# Recognition of ribosomal protein bS6 by a designed nanobody

The target was bS6 from Chloroflexota, a protein of the small ribosomal subunit.

Target sequence: MRKYELVFIARPDLEENALGEVIQKVSNWITENNGNIEKIDQWGKRKLAYPIRKQTEGHYVLMNLALPPAFVPELERNLRYLEQVMRFLITQQ

The site spanned several β-strands and adjoining loops, with hydrophobic, aromatic and charged side chains lying close together.

Starting nanobody: QLQLVESGGGLVQAGGSMRLSCAASRNIADDLMGWHRQAPGKQRELVAKILDDRTDYADSVKGRFTISRDNTKNTVYLQMNSLKVEDTAVYYCAAIDVMIMRAYWGQGTQVTVSS

In silico complex, binder last:
Amino acid sequence: MRKYELVFIARPDLEENALGEVIQKVSNWITENNGNIEKIDQWGKRKLAYPIRKQTEGHYVLMNLALPPAFVPELERNLRYLEQVMRFLITQQ
Amino acid sequence: QLQLVESGGGLVQAGGSMRLSCAASRNIADDLMGWHRQAPGKQRELVAKILDDRTDYADSVKGRFTISRDNTKNTVYLQMNSLKVEDTAVYYCAAIDVMIMRAYWGQGTQVTVSS
């Protein structure tokens, strides 16, 4: 187990329920693969430094995680295919 | 490319205060900035982070440490008050540019808290 920080930017057009479903889906991937979620911070909709997919805003979500290092590549792959997520980064704390 | 340079570390007595600085080589207004620390024999841990006006802290430093930024100077600060021996560590500045999916780290600055 190592500690990681996940930051992702979700599409701005997601209403609160839809954003919650994205967060839950990501959370389920982590907990189903021997991970633990230590904290979830929804930092809110924020103006982007430049447009992504013609969007000028995005929902910033930050998560403090404890994961097996071997799962990190799969989590990255899952995030890459999640249509509602425009950008993400997993960094080791 | 982003370069981060920490400064302000040194020796301080328990109960004392110290201010760390992190100078960035470019504008950091859109980066998620943070301070991390690594004590001898331990894993690196997140201490504090800031984006825009929002901040967050590790439970172990909450109420004692304050992260801040001056975007006109491309600088992030960590004000450390009521220092404890267990705060002894190398402190690293980090920047996360989520837009290009990259993280940047400084070289670290040593903080030693003596009893």
């Amino acid at each position: 187990m190592r500690k990681y920080e996940l930051v992702f930017i979700a599409r701005p057009d997601l209403e609160e329920n839809a954003l919650g479903e994205v967060i839950q889906k990501v959370s389920n991937w982590i907990t189903e693969n021997n991970g633990n979620i230590e904290k979830i911070d929804q930092w809110g909709k924020r103006k982007l430094a430049y447009p992504i997919r013609k969007q000028t805003e995005g929902h910033y979500v930050l998560m403090n995680l404890a994961l097996p290092p071997a799962f990190v590549p799969e989590l990255e792959r899952n995030l890459r295919y999640l249509e509602q997520v425009m950008r993400f980064l997993i960094t080791q704390q | 490319q982003l370069q981060l340079v920490e400064s302000g570390g040194g020796l301080v007595q328990a109960g004392g205060s110290m201010r760390l600085s992190c100078a960035a080589s470019r504008n950091i207004a859109d980066d998620l900035m943070g301070w991390h620390r690594q004590a001898p024999g331990k894993q690196r841990e997140l201490v504090a982070k800031i984006l825009d006006d929002r901040t967050d802290y590790a439970d172990s430093v909450k109420g004692r440490f304050t992260i801040s930024r001056d975007n006109t100077k491309n600088t992030v600060y960590l004000q450390m008050n009521s220092l404890k021996v267990e705060d002894t560590a190398v402190y690293y500045c980090a920047a996360i540019d989520v837009m290009i999916m990259r993280a940047y780290w400084g070289q670290g600055t040593q903080v030693t808290v003596s009893s």

All structures and binding effects described here were predicted by computation, and none was measured in an experiment. Numbering runs sequentially along each chain rather than by an antibody scheme.

At the outset, the nanobody's first two binding loops, CDR1 and CDR2, lay around target Trp43 and Arg46. CDR3 reached target Val7, Ile9, Tyr50 and Arg87, and the framework met target Gln93. Each variant introduced one or two swaps into the parent, the best nanobody up to that point.

## 1. D52Y and M99Y

Swapping in two tyrosines, D52Y and M99Y, made predicted binding much weaker. In CDR2, Tyr52 still lay against target Arg46 but could not form the aspartate's salt bridge, and binder Ala29 and Asp30 also lost their bonds to that arginine. In CDR3, Tyr99 gave up the methionine's contacts with target Leu48 and Ile52 and its backbone hydrogen bond to Tyr50. Either swap could have been costly.

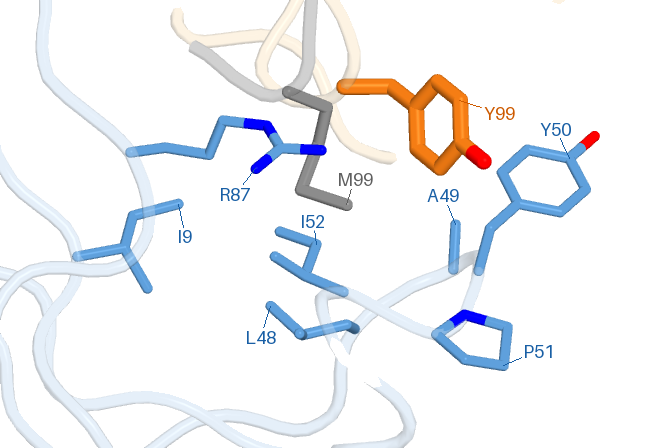
M99Y beside target Leu48, Tyr50, Ile52 and Arg87, with the old side chain gray, the new one orange and target residues blue. These views use one predicted model apiece and draw its polar contacts as dashes; the text follows the consensus of the predictions, so the two can differ.

## 2. I100E

The CDR3 swap I100E strengthened predicted binding. Isoleucine had only grazed target Tyr50, whereas glutamate formed a hydrogen bond with it. A carboxylate is a good partner for a tyrosine hydroxyl, which probably explained the gain. This variant became the parent.

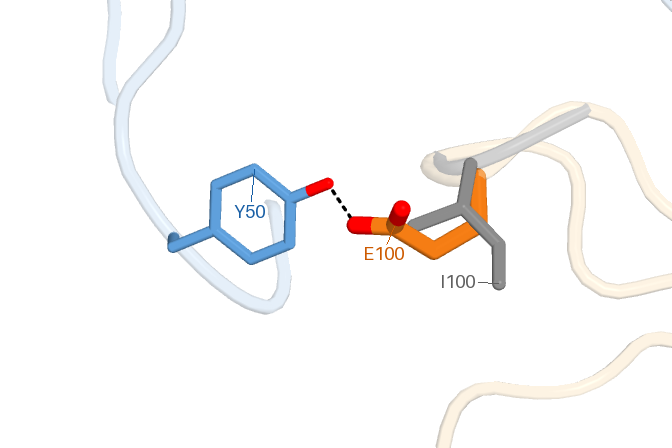
I100E beside target Tyr50.

## 3. D52R and E100M

With D52R and E100M, predicted binding was far weaker. Binder Arg52 placed a positive charge next to target Arg46, turning a salt bridge into a likely repulsion. Binder Met100 rested on target Tyr50 without the glutamate's hydrogen bond. Both changes looked unfavorable, but their costs could not be separated.

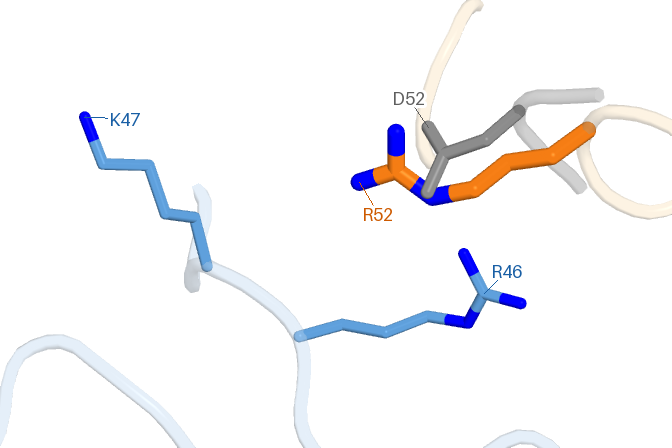
D52R near target Arg46 and Lys47.

## 4. D31Y and L32I

Two CDR1 swaps, D31Y and L32I, gave stronger predicted binding. Binder Leu32 had touched target Trp43 and Leu62, while the β-branched isoleucine met Val7. Binder Val98 also gained contact with target Phe88. A better hydrophobic fit was plausible, but position 31 had no lasting target contact before or after, so any contribution from it went unexplained. Both swaps were carried forward.

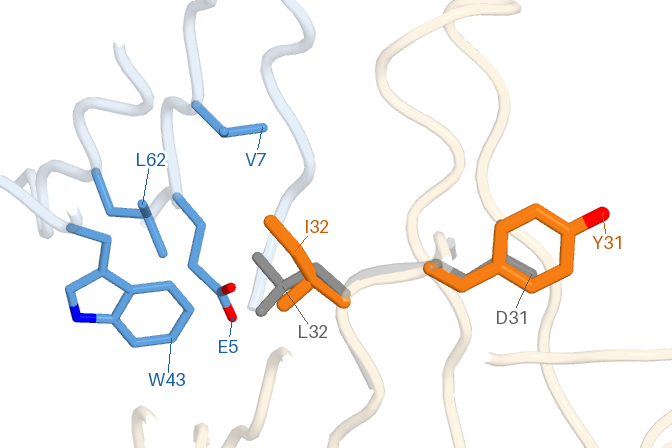
L32I and D31Y with target Glu5, Val7, Trp43 and Leu62.

## 5. D56Y and A103K

Combining D56Y with A103K strengthened predicted binding. In CDR2, Asp56 had formed a salt bridge with target Lys39 but also sat near the like charge of target Asp41. Tyrosine removed that charge, stayed against Lys39 and hydrogen-bonded to target Asn64.

In CDR3, Ala103 had scarcely reached the target. The longer lysine paired with target Glu5, lay along Thr91 and bonded to the backbone of Gln92. Relief of repulsion and the new polar contacts may both have helped, and both swaps passed into the parent.

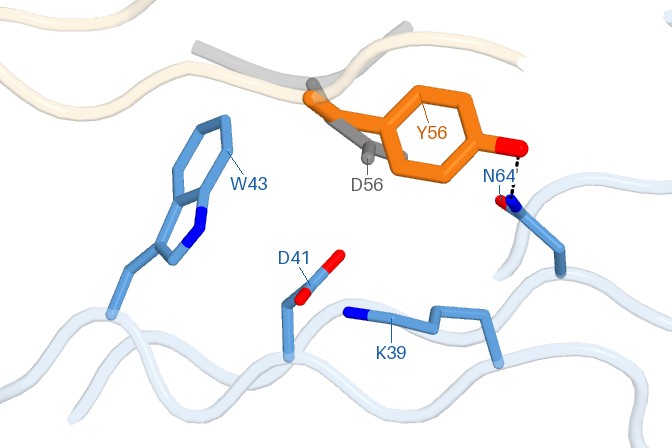
D56Y among target Lys39, Asp41, Trp43 and Asn64.

## 6. K49H and D52E

The variant carrying K49H and D52E showed much weaker predicted binding. Binder Lys49 had made a salt bridge to target Glu5 and a hydrogen bond to Asn64. Histidine, shorter and usually neutral, replaced these with a hydrogen bond to Glu5. Binder Glu52 kept its bridge to target Arg46, but binder Asp30 lost its own. Charge pairing thus appeared to suffer in both regions.

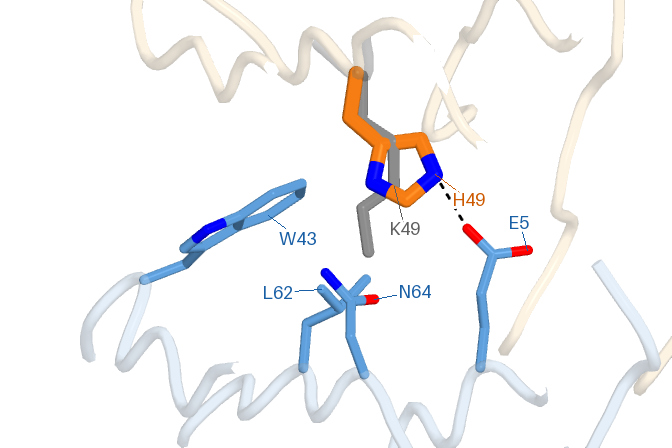
K49H with target Glu5, Trp43, Leu62 and Asn64.

## 7. L51F

On its own, L51F greatly weakened predicted binding. Phenylalanine at this CDR2 position touched the same target residues as leucine: Trp43, Arg46 and Tyr60. Farther away, binder Leu46 lost packing against target Glu5 and Gln93. The rigid ring may have shifted the nanobody's seating, although the contacts did not account for so large an effect.

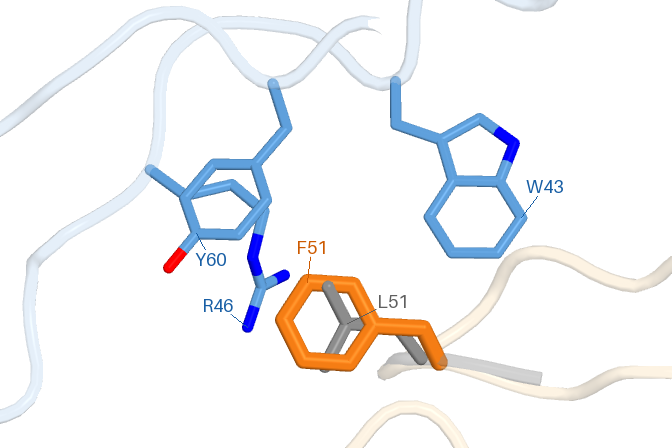
L51F against target Trp43, Arg46 and Tyr60.

## 8. D52E and T55I

After the swaps D52E and T55I, predicted binding was weaker. Binder position 55 only brushed target Trp43 with either side chain. Binder Glu52 again bridged to target Arg46, while the arginine lost its salt bridge with binder Asp30 and its packing with binder Leu51. Glutamate's extra methylene may have disturbed this cluster despite preserving the charge.

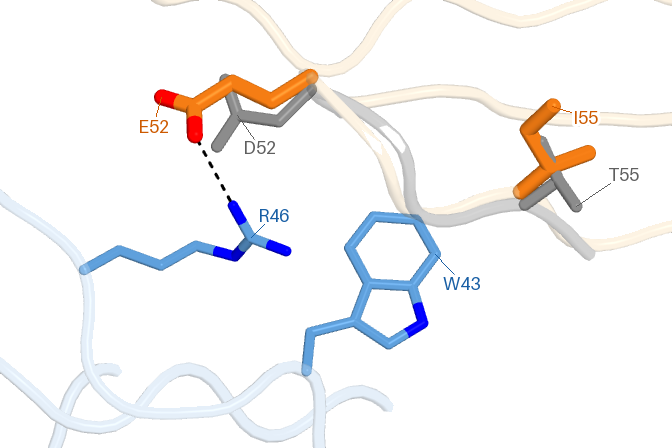
D52E and T55I near target Trp43 and Arg46.

## 9. R54E

Reversing a CDR2 charge with R54E weakened predicted binding. Glutamate stayed against target Trp43 but lost the arginine's hydrogen bond to its backbone. It gained a salt bridge to target Arg46, while binder Asp30 lost its bridge and binder Leu51 its packing there. The new ion pair seemed to displace existing interactions instead of adding to them.

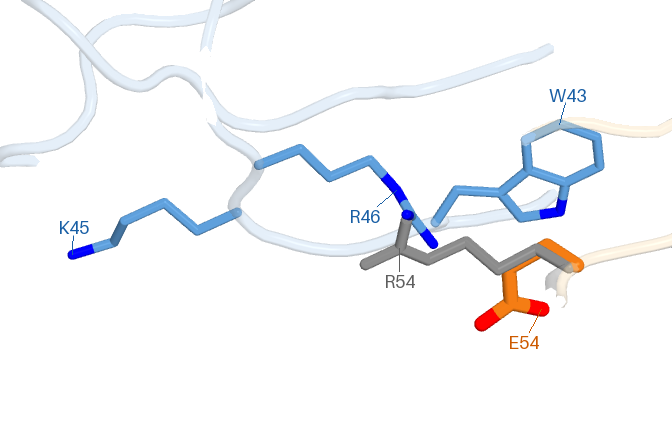
R54E beside target Trp43, Lys45 and Arg46.

## 10. V98L and M99D

The neighboring swaps V98L and M99D led to weaker predicted binding. Binder Leu98 retained target Val7, Ile9 and Tyr60 but no longer touched Phe88. Binder Asp99 gained a salt bridge to target Arg87 while leaving Leu48 and Ile52, and binder Glu100 lost its bond to target Tyr50. The added charge pair apparently did not repay these losses.

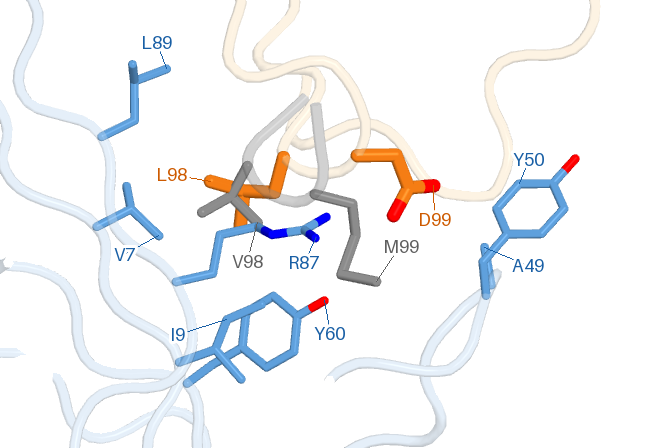
V98L and M99D with target Val7, Ile9, Tyr50, Tyr60 and Arg87.

## 11. V98Y

V98Y left predicted binding far weaker than the parent's. The tyrosine hydrogen-bonded to target Tyr60 but lost valine's contacts with target Val7 and Phe88. Binder Ile96 and Trp105 also drew away from target Val7 and Gln93, respectively. A large ring with a polar tip probably fitted this hydrophobic patch poorly.

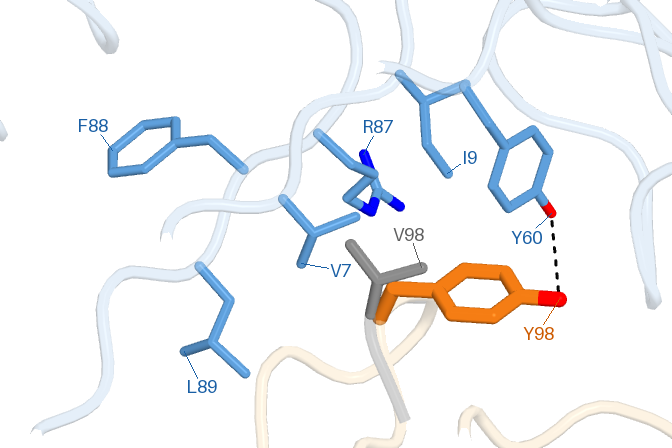
V98Y among target Val7, Ile9, Tyr60 and Phe88.

## 12. E100I and K103A

Restoring two starting residues through E100I and K103A weakened predicted binding. Binder position 100 lost its hydrogen bond to target Tyr50, and position 103 lost its bonds to target Glu5 and Gln92. This agreed with variants 2 and 5, though the lysine's own contribution remained unisolated.

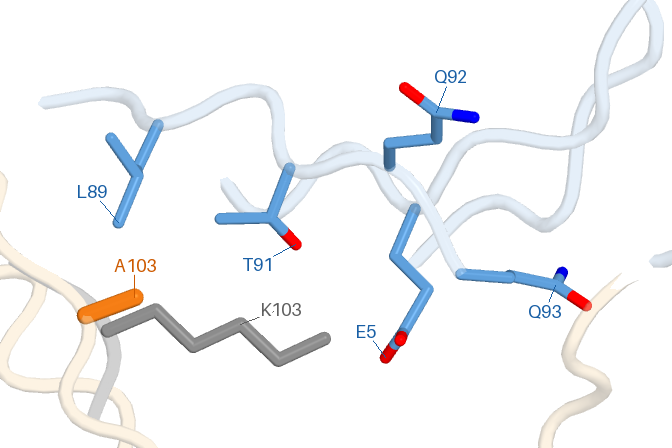
K103A near target Glu5, Thr91 and Gln92.

## 13. R54K and I96L

With R54K and I96L, predicted binding was essentially unchanged. Binder Lys54 kept the positive charge and the contact with target Trp43, but not the hydrogen bond to its backbone. Binder Leu96 touched target Leu89 in place of Val7. These conservative swaps seemed tolerable, at least together, and the parent was retained.

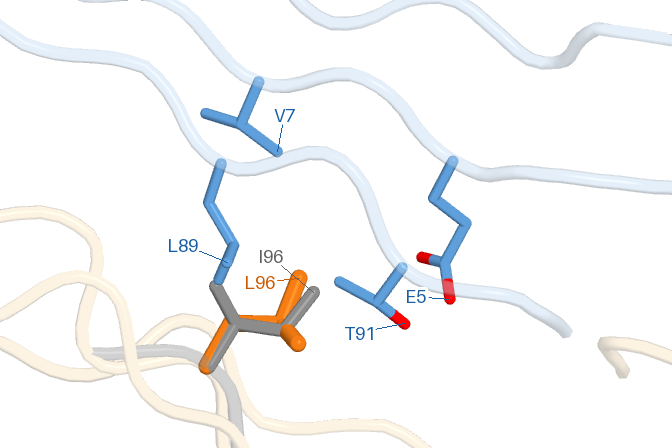
I96L with target Val7, Leu89 and Thr91.

## 14. R54K and M99D

Pairing R54K with M99D made predicted binding much weaker. Binder Lys54 behaved as in variant 13, which pointed to Asp99 as the likelier cause. The aspartate kept a backbone hydrogen bond to target Arg87 but none of methionine's packing against target Leu48, Tyr50 and Ile52. Binder Glu100 also lost its bond to that tyrosine. A short, charged side chain appeared ill suited to this largely nonpolar loop.

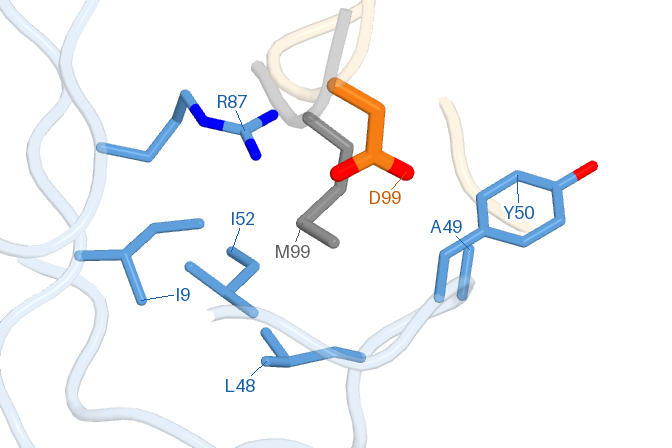
M99D beside target Leu48, Tyr50, Ile52 and Arg87.

## 15. K49L and I96F

K49L and I96F together produced weaker predicted binding. Binder Leu49 lay against target Trp43 and Leu62 but could not reproduce lysine's bonds to Glu5 and Asn64. Binder Phe96 met target Leu89 and Thr91 instead of Val7. As in variant 6, losing the salt bridge was a plausible cost, though the second swap may have contributed.

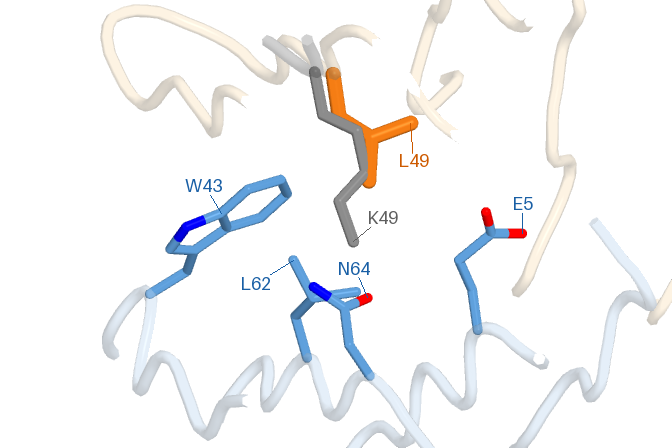
K49L among target Glu5, Trp43, Leu62 and Asn64.

## 16. R54S and E100T

When R54S and E100T were introduced, predicted binding became far weaker. Binder Ser54 hydrogen-bonded to target Arg46 rather than to the Trp43 backbone, and binder Asp30 lost its bridge to that arginine. Binder Thr100 hardly reached target Tyr50. Both side chains may have been too short to maintain the parent's bonds.

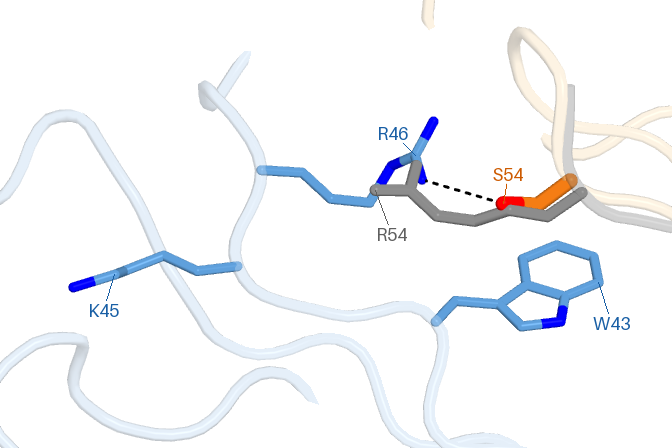
R54S near target Trp43, Lys45 and Arg46.

## 17. I32L and D52F

The swaps I32L and D52F greatly weakened predicted binding. Binder Leu32 returned to target Trp43 and left Val7. Binder Phe52 lay against target Arg46 and Tyr60 without a salt bridge. Binder Asp53 paired with the arginine as binder Asp30 lost its bridge, just as in variant 1. Aromatic packing again seemed a poor substitute for aspartate, although reverting position 32 may have added to the loss.

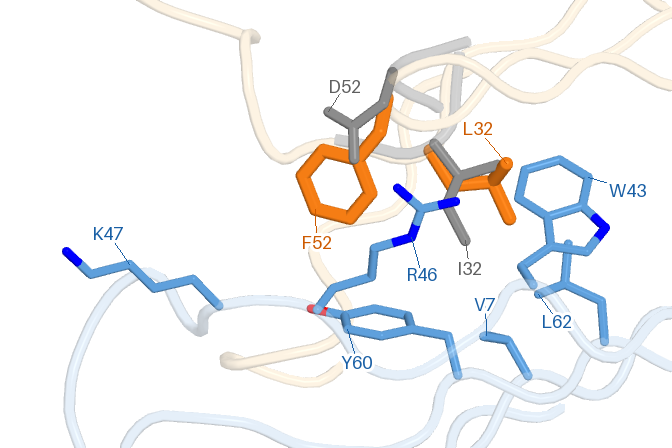
I32L and D52F with target Val7, Trp43, Arg46, Tyr60 and Leu62.

## The resulting nanobody

Variant 5 was the best design overall. It carried D31Y, L32I, D56Y, I100E and A103K, and its predicted binding was much stronger than that of the starting nanobody, with a confidently modelled interface.

Final sequence: QLQLVESGGGLVQAGGSMRLSCAASRNIADYIMGWHRQAPGKQRELVAKILDDRTYYADSVKGRFTISRDNTKNTVYLQMNSLKVEDTAVYYCAAIDVMEMRKYWGQGTQVTVSS

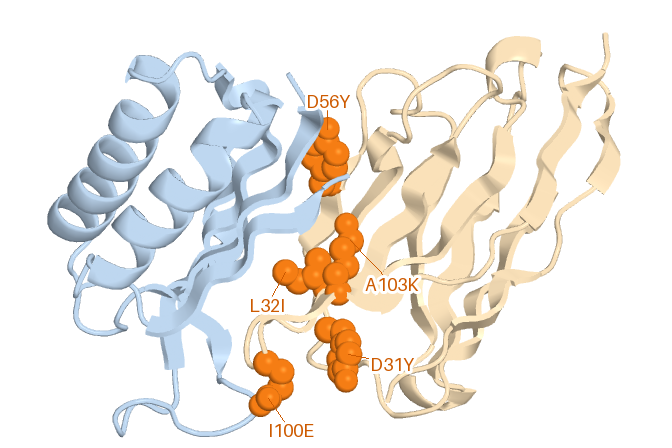
The whole final complex, with the target pale blue, the binder pale orange and side chains that differ from the start as orange spheres.

## What the predictions favored

In CDR3, the predictions favored nonpolar side chains of matching size: compact Val98 against target Val7, Ile9, Tyr60 and Phe88, and flexible Met99 against target Leu48, Tyr50 and Ile52. In CDR2, Leu51 was preferred to phenylalanine among target Trp43, Arg46 and Tyr60.

Among polar contacts, binder Glu100 bonding to target Tyr50 had the most direct support, and a long, positive side chain at binder position 54 appeared to suit target Trp43. Paired swaps supported, less certainly, binder Asp52 joining Asp30 at target Arg46, binder Lys49 and Lys103 at target Glu5, neutral binder Tyr56 near target Lys39 and Asn64, and binder Ile32 at target Val7.

The predictions disfavored aromatic rings at binder positions 51 and 98, acids at 54 and 99, and every variant that replaced binder Asp52 or Lys49. They also gave no net reward for a new salt bridge or hydrogen bond at binder positions 54, 98 or 99 when established packing was lost with it.